Designing a minibinder for a SPASM domain protein

The target is a 4Fe4S-binding SPASM domain-containing protein from an Armatimonadota bacterium.

Target sequence: MDSQCEPFKCCTLCGSRWSGLERFVLDTELKVEGYQANFVDPDYGLFLVTHDIDGCGTTLAVWANDFRHLYTGPVYAERHTGQEHCTGRCLERNLVEACDAPCDMAWVRHVLQWLRRHELPPHLAAAAS

Starting binder sequence: DEFLEELRRFKGSKIDHAQSSESDGRATVRIYFKVNGERVLLSVEVDSDEEYQEIFRAIAEIL

Predicted complex (target, then binder):
């Protein structure tokens, strides 16, 4: 099945389109299910987001890396998965909360909060129109 | 390849849980679909970074 959409994302079941990342984030009909963790390269893990409308209900996948620019906080080089400081969130099913560990996975979970809130951070809200 | 065929089969259903694990050079990707009120697990285990990234690319293309 070839993608025929050039927008940011096209729903693989109902064909709805999100012309840009901003519309995707702001769409309150999208419900975040979580992050499929990529322990080799967190940038290329997947946010899983359900198109929660009558007549659809499929869960879509989008690259975490496409949302990297939402994050403006510290970037860490160390991986703490399974270690003393790890919050366990990437190891648990369906935990959507942010992680405060100084871990290279932490930025992903902070970005996830913008998706959960359906808000853009100020630096993107000013540029997005 | 069997994982990808099943993924295409269950595309369109809700995923209510996802879990990844990694231990000693082996990695597992698990996706839990909700199909007709029942949970259906699709799981794949890979032994290389290349295969792992191929699985993620395929999921991104299918979902």
């Amino acid at each position: 099945m070839d993608s025929q959409c050039e927008p940011f994302k096209c729903c693989t079941l109902c064909g709805s389109r999100w012309s840009g990342l901003e519309r995707f984030v702001l769409d309150t009909e999208l419900k975040v299910e979580g992050y499929q963790a990529n322990f080799v390269d967190p940038d290329y893990g997947l946010f899983l987001v359900t198109h929660d409308i009558d007549g659809c209900g499929t869960t879509l996948a989008v690259w975490a890396n496409d949302f990297r620019h939402l994050y403006t906080g510290p970037v860490y080089a160390e991986r703490h998965t399974g270690q003393e400081h790890c919050t366990g969130r990437c190891l648990e099913r369906n935990l959507v909360e942010a992680c405060d560990a100084p871990c290279d996975m932490a930025w992903v979970r902070h970005v996830l909060q913008w998706l959960r809130r359906h808000e853009l951070p100020p630096h993107l809200a000013a540029a997005a129109s | 390849d069997e994982f990808l065929e099943e993924l295409r089969r269950f595309k369109g259903s809700k995923i209510d849980h996802a879990q990844s694990s990694e231990s000693d050079g082996r990695a597992t990707v698990r996706i839990y679909f909700k199909v007709n009120g029942e949970r259906v697990l699709l799981s794949v285990e890979v032994d290389s970074d290349e295969e792992y990234q191929e699985i993620f690319r395929a999921i991104a293309e299918i979902l």

All structures and binding changes here are computed predictions, not measurements.

Once Q19→T + S20→K + S21→W are in the binder, predicted affinity is far lower. Position 19 loses its hydrogen bonds to target Q36 and L91, and position 20 those to target Q36 and A37. The tryptophan settles against target F39 and L91, apparently too little compensation. The starting design remains the parent sequence, on which the next trial builds.

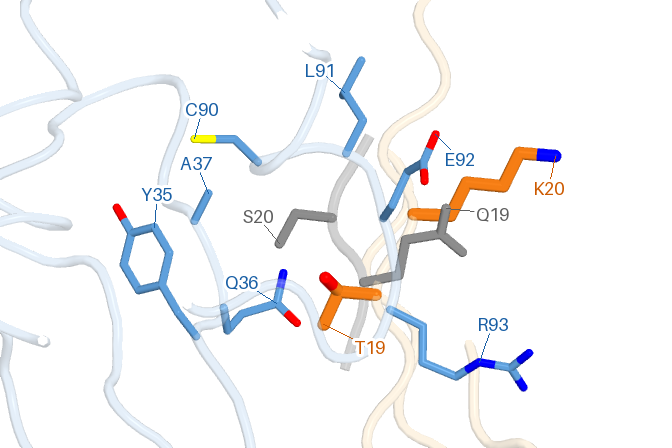
Q19→T and S20→K near target Q36, A37, L91 and R93, with old side chains gray, new ones orange and target residues blue. The close-ups each come from a single predicted structure, whose polar contacts are dashed; some don't hold up in repeat predictions, and the text doesn't count them.

Given G12→H + D16→V + Y52→H, the model expects improved binding. Histidine 12 puts a side chain against target T12 and L13, and binder K11 gains a backbone hydrogen bond to target T58. Position 16 gives up a hydrogen bond to target N94, while position 52 loses those to target A37 and F39 but still touches N38 and V40. The loop's gains may outweigh these losses. All three substitutions enter the parent sequence.

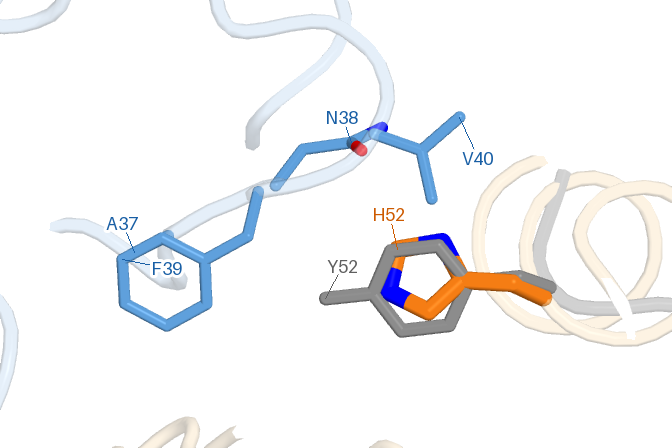
Y52→H beside target A37, N38, F39 and V40.

The Q19→N + F56→N + A60→I variant is expected to bind far less tightly than the parent sequence. Binder F56 lies across a patch formed by target Q36, A37, N38, G45, L46 and W63, which the small, polar asparagine only partly covers. Position 19 also loses its hydrogen bonds, and the isoleucine's wider hydrophobic contact does not rescue the combination.

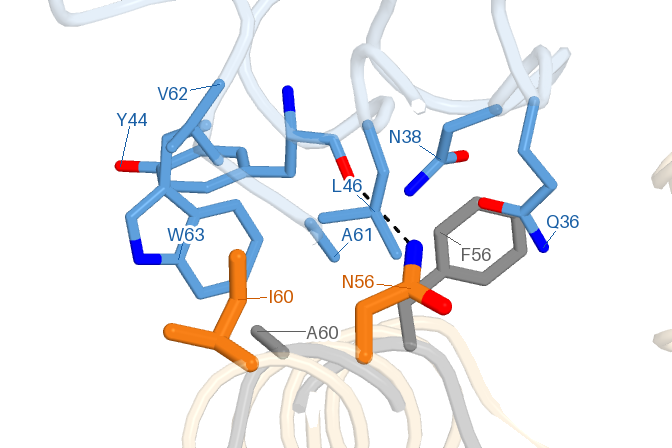
F56→N and A60→I among target Y44, L46, A61 and W63.

With Q19→K + A60→G + L63→F, predicted binding goes down sharply. Lysine keeps the backbone bond to target Q36 but lets go of L91 and R93. Glycine removes the methyl group that met target W63, and binder F56 and R57 lose that tryptophan too. These losses seem to outweigh a new backbone bond between position 63 and target A61.

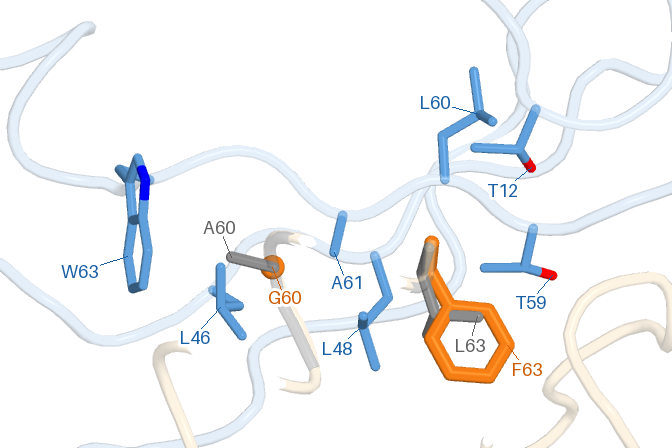
L63→F and A60→G near target L60, A61 and W63.

Once K14→R + A18→N + Q19→S are in place, computed affinity is about unchanged, and the parent sequence stays. Arginine preserves the salt bridge to target E33. Serine loses target L91 and R93, while asparagine 18 adds hydrogen bonds to target Y35 and Q36, so gains and losses along this binder strand may cancel.

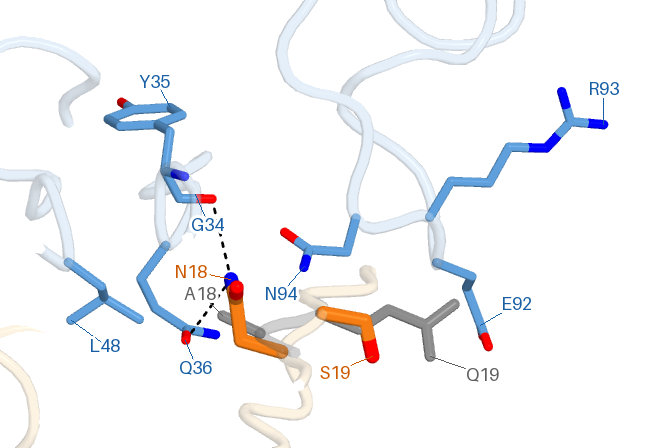
A18→N and Q19→S alongside target Y35, Q36, L48 and R93.

Given K14→R + H17→E + S21→E, the model expects essentially unaltered binding, and none is kept. Arginine again supplies a positive partner for target E33. Glutamate 17 stays against target N94, though without the histidine's hydrogen bond, and position 21 only grazes the target before and after.

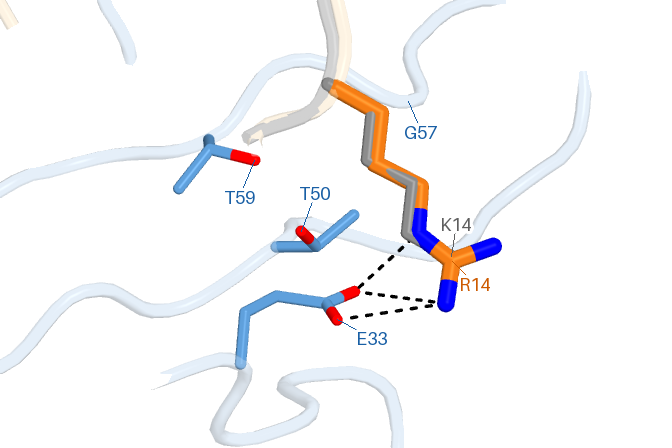
K14→R near target E33, T50, G57 and T59.

Taken as a whole, K14→I + S20→W + F56→M is predicted to bind far less tightly. Isoleucine cannot form the salt bridge to target E33, tryptophan drops the serine's hydrogen bonds to target Q36 and A37, and methionine misses target A37 and W63. Any of these could contribute.

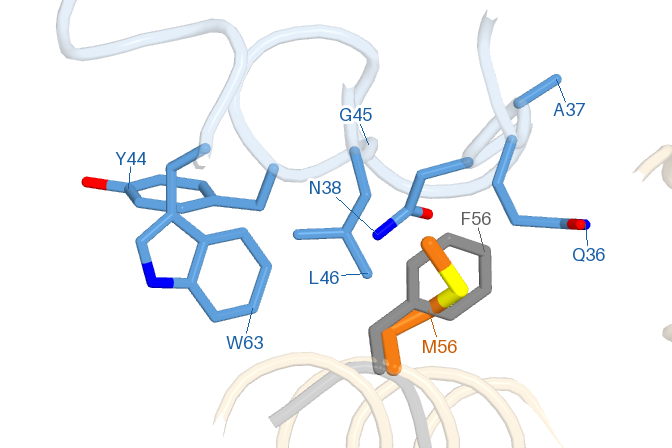
F56→M against target Q36, N38, L46 and W63.

For H12→Q + I15→N + I59→Y, modelled binding falls steeply. Binder I15 normally rests against target L48 and T59, with a backbone bond to the latter. The polar asparagine loses all of this, glutamine 12 only brushes target L13, and binder K14 loses its salt bridge. The loop seems to lose its seating, although tyrosine 59 adds contact with target Q36.

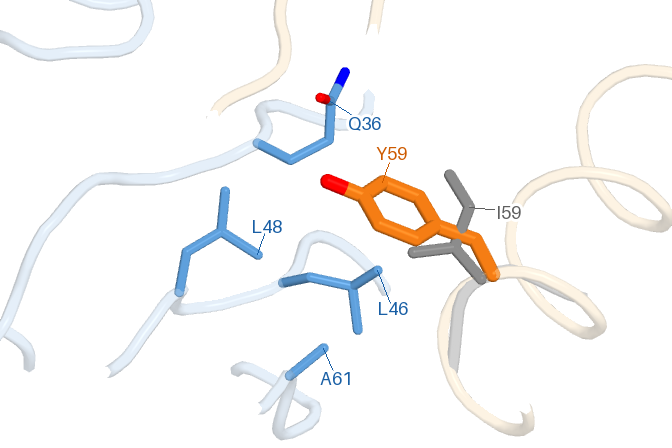
I59→Y near target Q36, L46, L48 and A61.

Once Q19→N + V29→F + D49→N are in the sequence, expected affinity is much lower. Asparagine 19, a carbon shorter than glutamine, no longer reaches target L91 and R93, and binder S20 slips off target A37 and F39. Phenylalanine makes less contact with target Q36 than valine did, suggesting a poor fit. Position 49 still meets target V40.

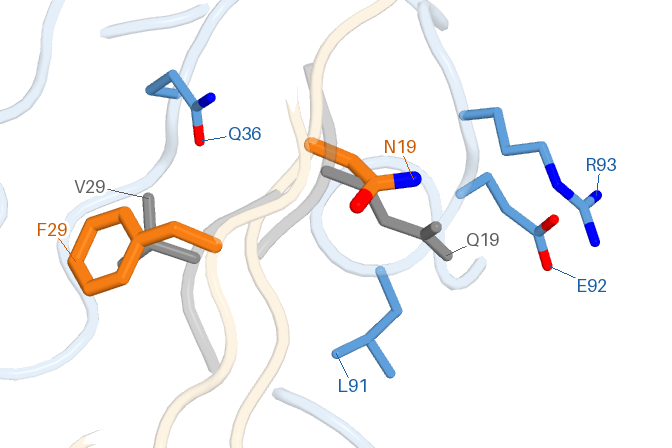
Q19→N and V29→F near target Q36, L91 and R93.

Given K14→L + S20→Q + F56→Y, the model expects greatly diminished binding. Tyrosine keeps the phenylalanine's contacts and adds hydrogen bonds to target Q36 and A37. The likelier costs are elsewhere: leucine breaks the salt bridge to target E33, and glutamine loses the serine's hydrogen bonds.

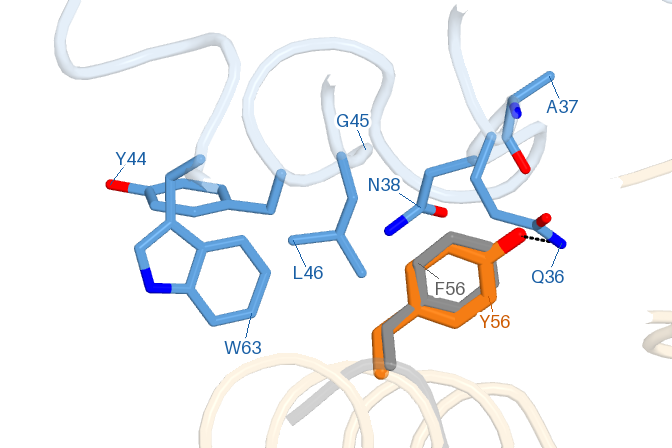
F56→Y among target Q36, A37, L46 and W63.

The I31→V + I59→M + L63→F variant is predicted to bind less tightly than the parent sequence. Valine loses a faint touch on target Q36, methionine keeps target L46, and phenylalanine trades close contact with target A61 for a backbone bond. Binder Q19 and S20 both lose their hydrogen bonds to target Q36, so the cost may be indirect.

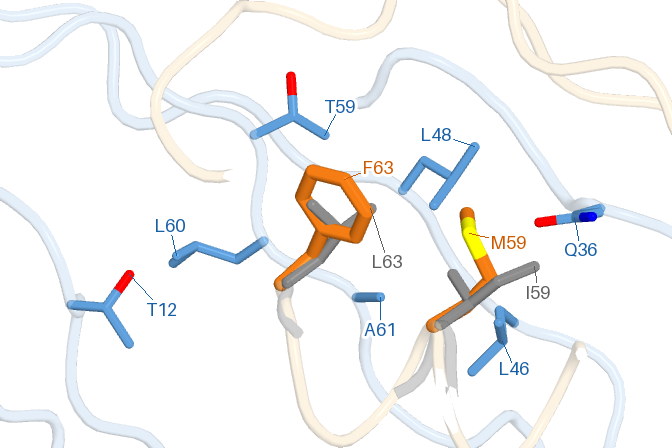
L63→F and I59→M near target L46, L60 and A61.

With K14→R + E22→L + R39→S, predicted binding stays about level, and the parent sequence is retained. The salt bridge to target E33 survives, and leucine meets target F39 as glutamate did. Serine removes a positive charge near target R93, but arginine 14 brings one close to target K31, perhaps exchanging one repulsion for another.

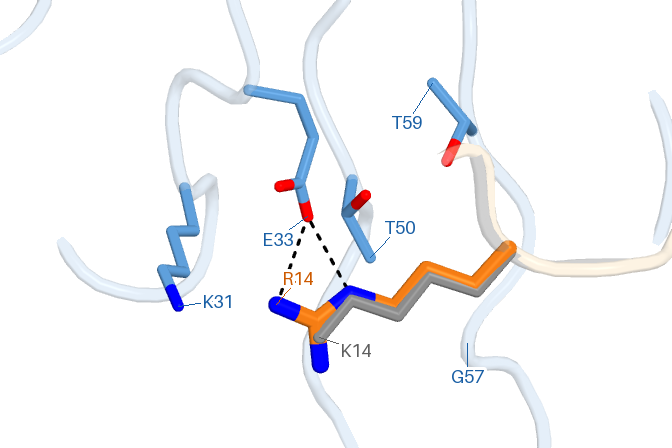
K14→R beside target K31, E33 and T50.

Once H17→E + A18→N + A27→Y are in the binder, predicted affinity is higher. Glutamate forms a salt bridge with target R93 and keeps a hydrogen bond to N94, while binder Y32 also bonds to that arginine. Asparagine hydrogen-bonds to the backbone of target Y35, and tyrosine 27 reaches target F39 and V40, where alanine had no lasting contact. The first two substitutions appeared separately in neutral trials, which hints at the tyrosine or the combination without isolating either. All three join the parent sequence.

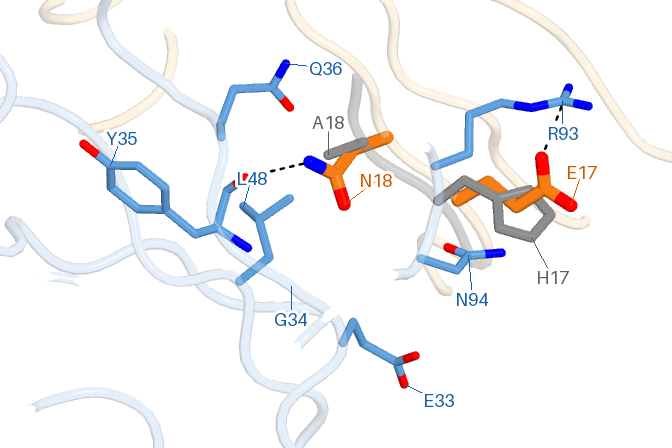
A18→N and H17→E near target Y35, Q36, R93 and N94.

Given V29→T + Q53→R + A60→E, the model expects much the same binding, and none is carried forward. Threonine, similar in shape to valine, stays against target Q36. Arginine loses a hydrogen bond to target N38, while glutamate keeps target W63 and adds L46, plausibly an even trade.

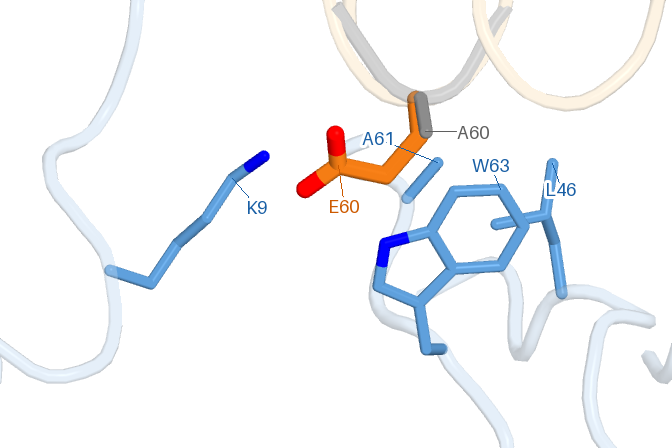
A60→E near target K9, L46, A61 and W63.

Taken together, K14→Y + F56→W + A60→Q give a variant predicted to bind far less tightly. Tyrosine replaces the salt bridge to target E33 with a hydrogen bond, and the bulkier ring at 56 loses target W63, though glutamine 60 still touches it. Binder H12 and I15 also lose hydrogen bonds, again suggesting an unsettled loop.

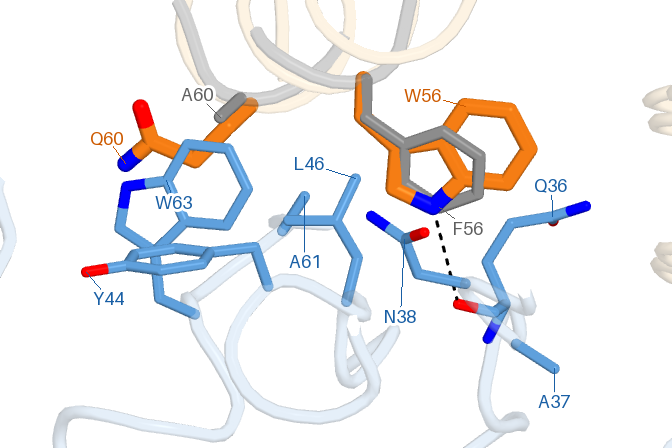
F56→W and A60→Q among target Q36, N38, L46 and W63.

For V16→R + Q53→I + L63→W, computed binding drops a long way. Arginine loses the backbone bond to target N94 that valine makes in the current parent sequence, and binder Y32 loses its bond to target R93. Isoleucine cannot hydrogen-bond to target N38, and tryptophan keeps the leucine's partners. Since losing the N38 bond was tolerated earlier, the contacts only partly explain so large a fall.

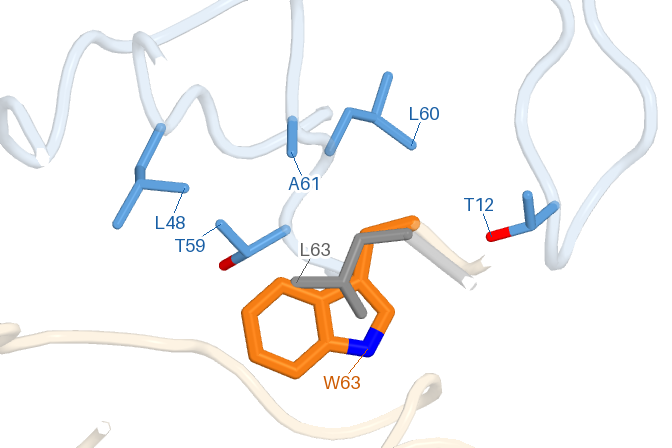
L63→W near target T12, L60 and A61.

Once H12→Y + S20→W + F56→M are in place, predicted affinity is far lower, despite new contacts from tryptophan 20 to target L91 and E92. Nearby, binder E17 loses its salt bridge, Q19 its hydrogen bonds and position 20 its bond to target Q36, so the large ring may displace the strand. Methionine again misses target A37 and W63.

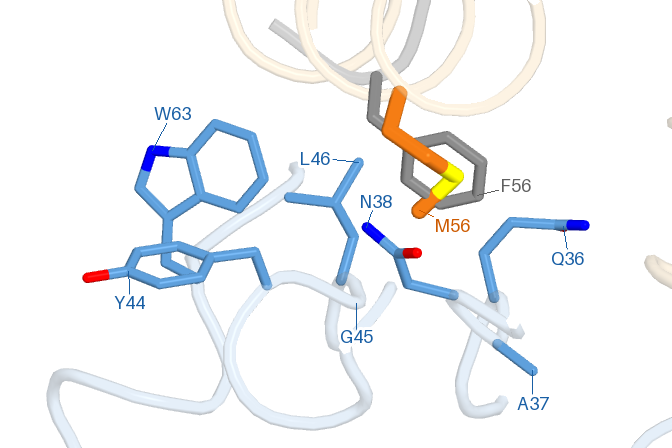
F56→M beside target Q36, A37, L46 and W63.

The best design overall carries G12→H + D16→V + H17→E + A18→N + A27→Y + Y52→H. It is predicted to bind far better than the starting design, with a confidently modelled interface.

Final binder sequence: DEFLEELRRFKHSKIVENQSSESDGRYTVRIYFKVNGERVLLSVEVDSDEEHQEIFRAIAEIL

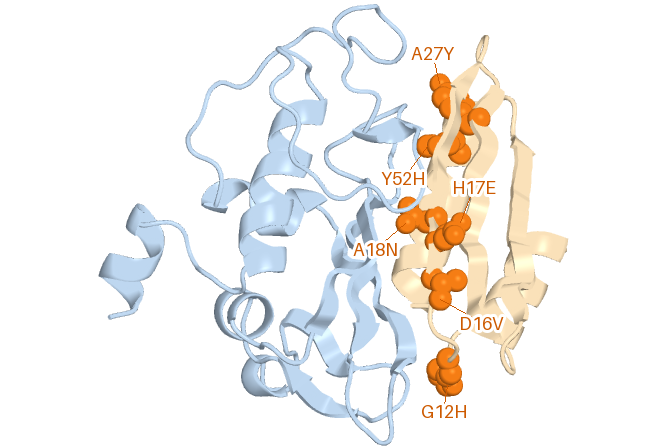
The whole final complex, with the target pale blue, the binder pale orange and side chains that differ from the start as orange spheres.

The predictions favor a polar binder strand that hydrogen-bonds to target Y35 through A37 and to the target loop around R93, using E17, N18, Q19 and a small serine at 20. In the preceding binder loop, they favor histidine at 12, lysine or arginine at 14 facing target E33, and hydrophobic I15 against target L48 and T59. Binder Y27 covers target F39 and V40, with H52 also against V40. Binder F56, supported by I59, A60 and L63, covers the hydrophobic surface around target L46, A61 and W63.

The predictions disfavor combinations that remove the positive charge at binder position 14, enlarge S20, or replace F56 or L63. Replacing binder Q19 is tolerated only in the trial pairing serine there with N18. Because every trial changes several residues, these preferences are inferences, but they suggest adding contacts where a small side chain leaves room and avoiding bulk that disturbs existing hydrogen bonds.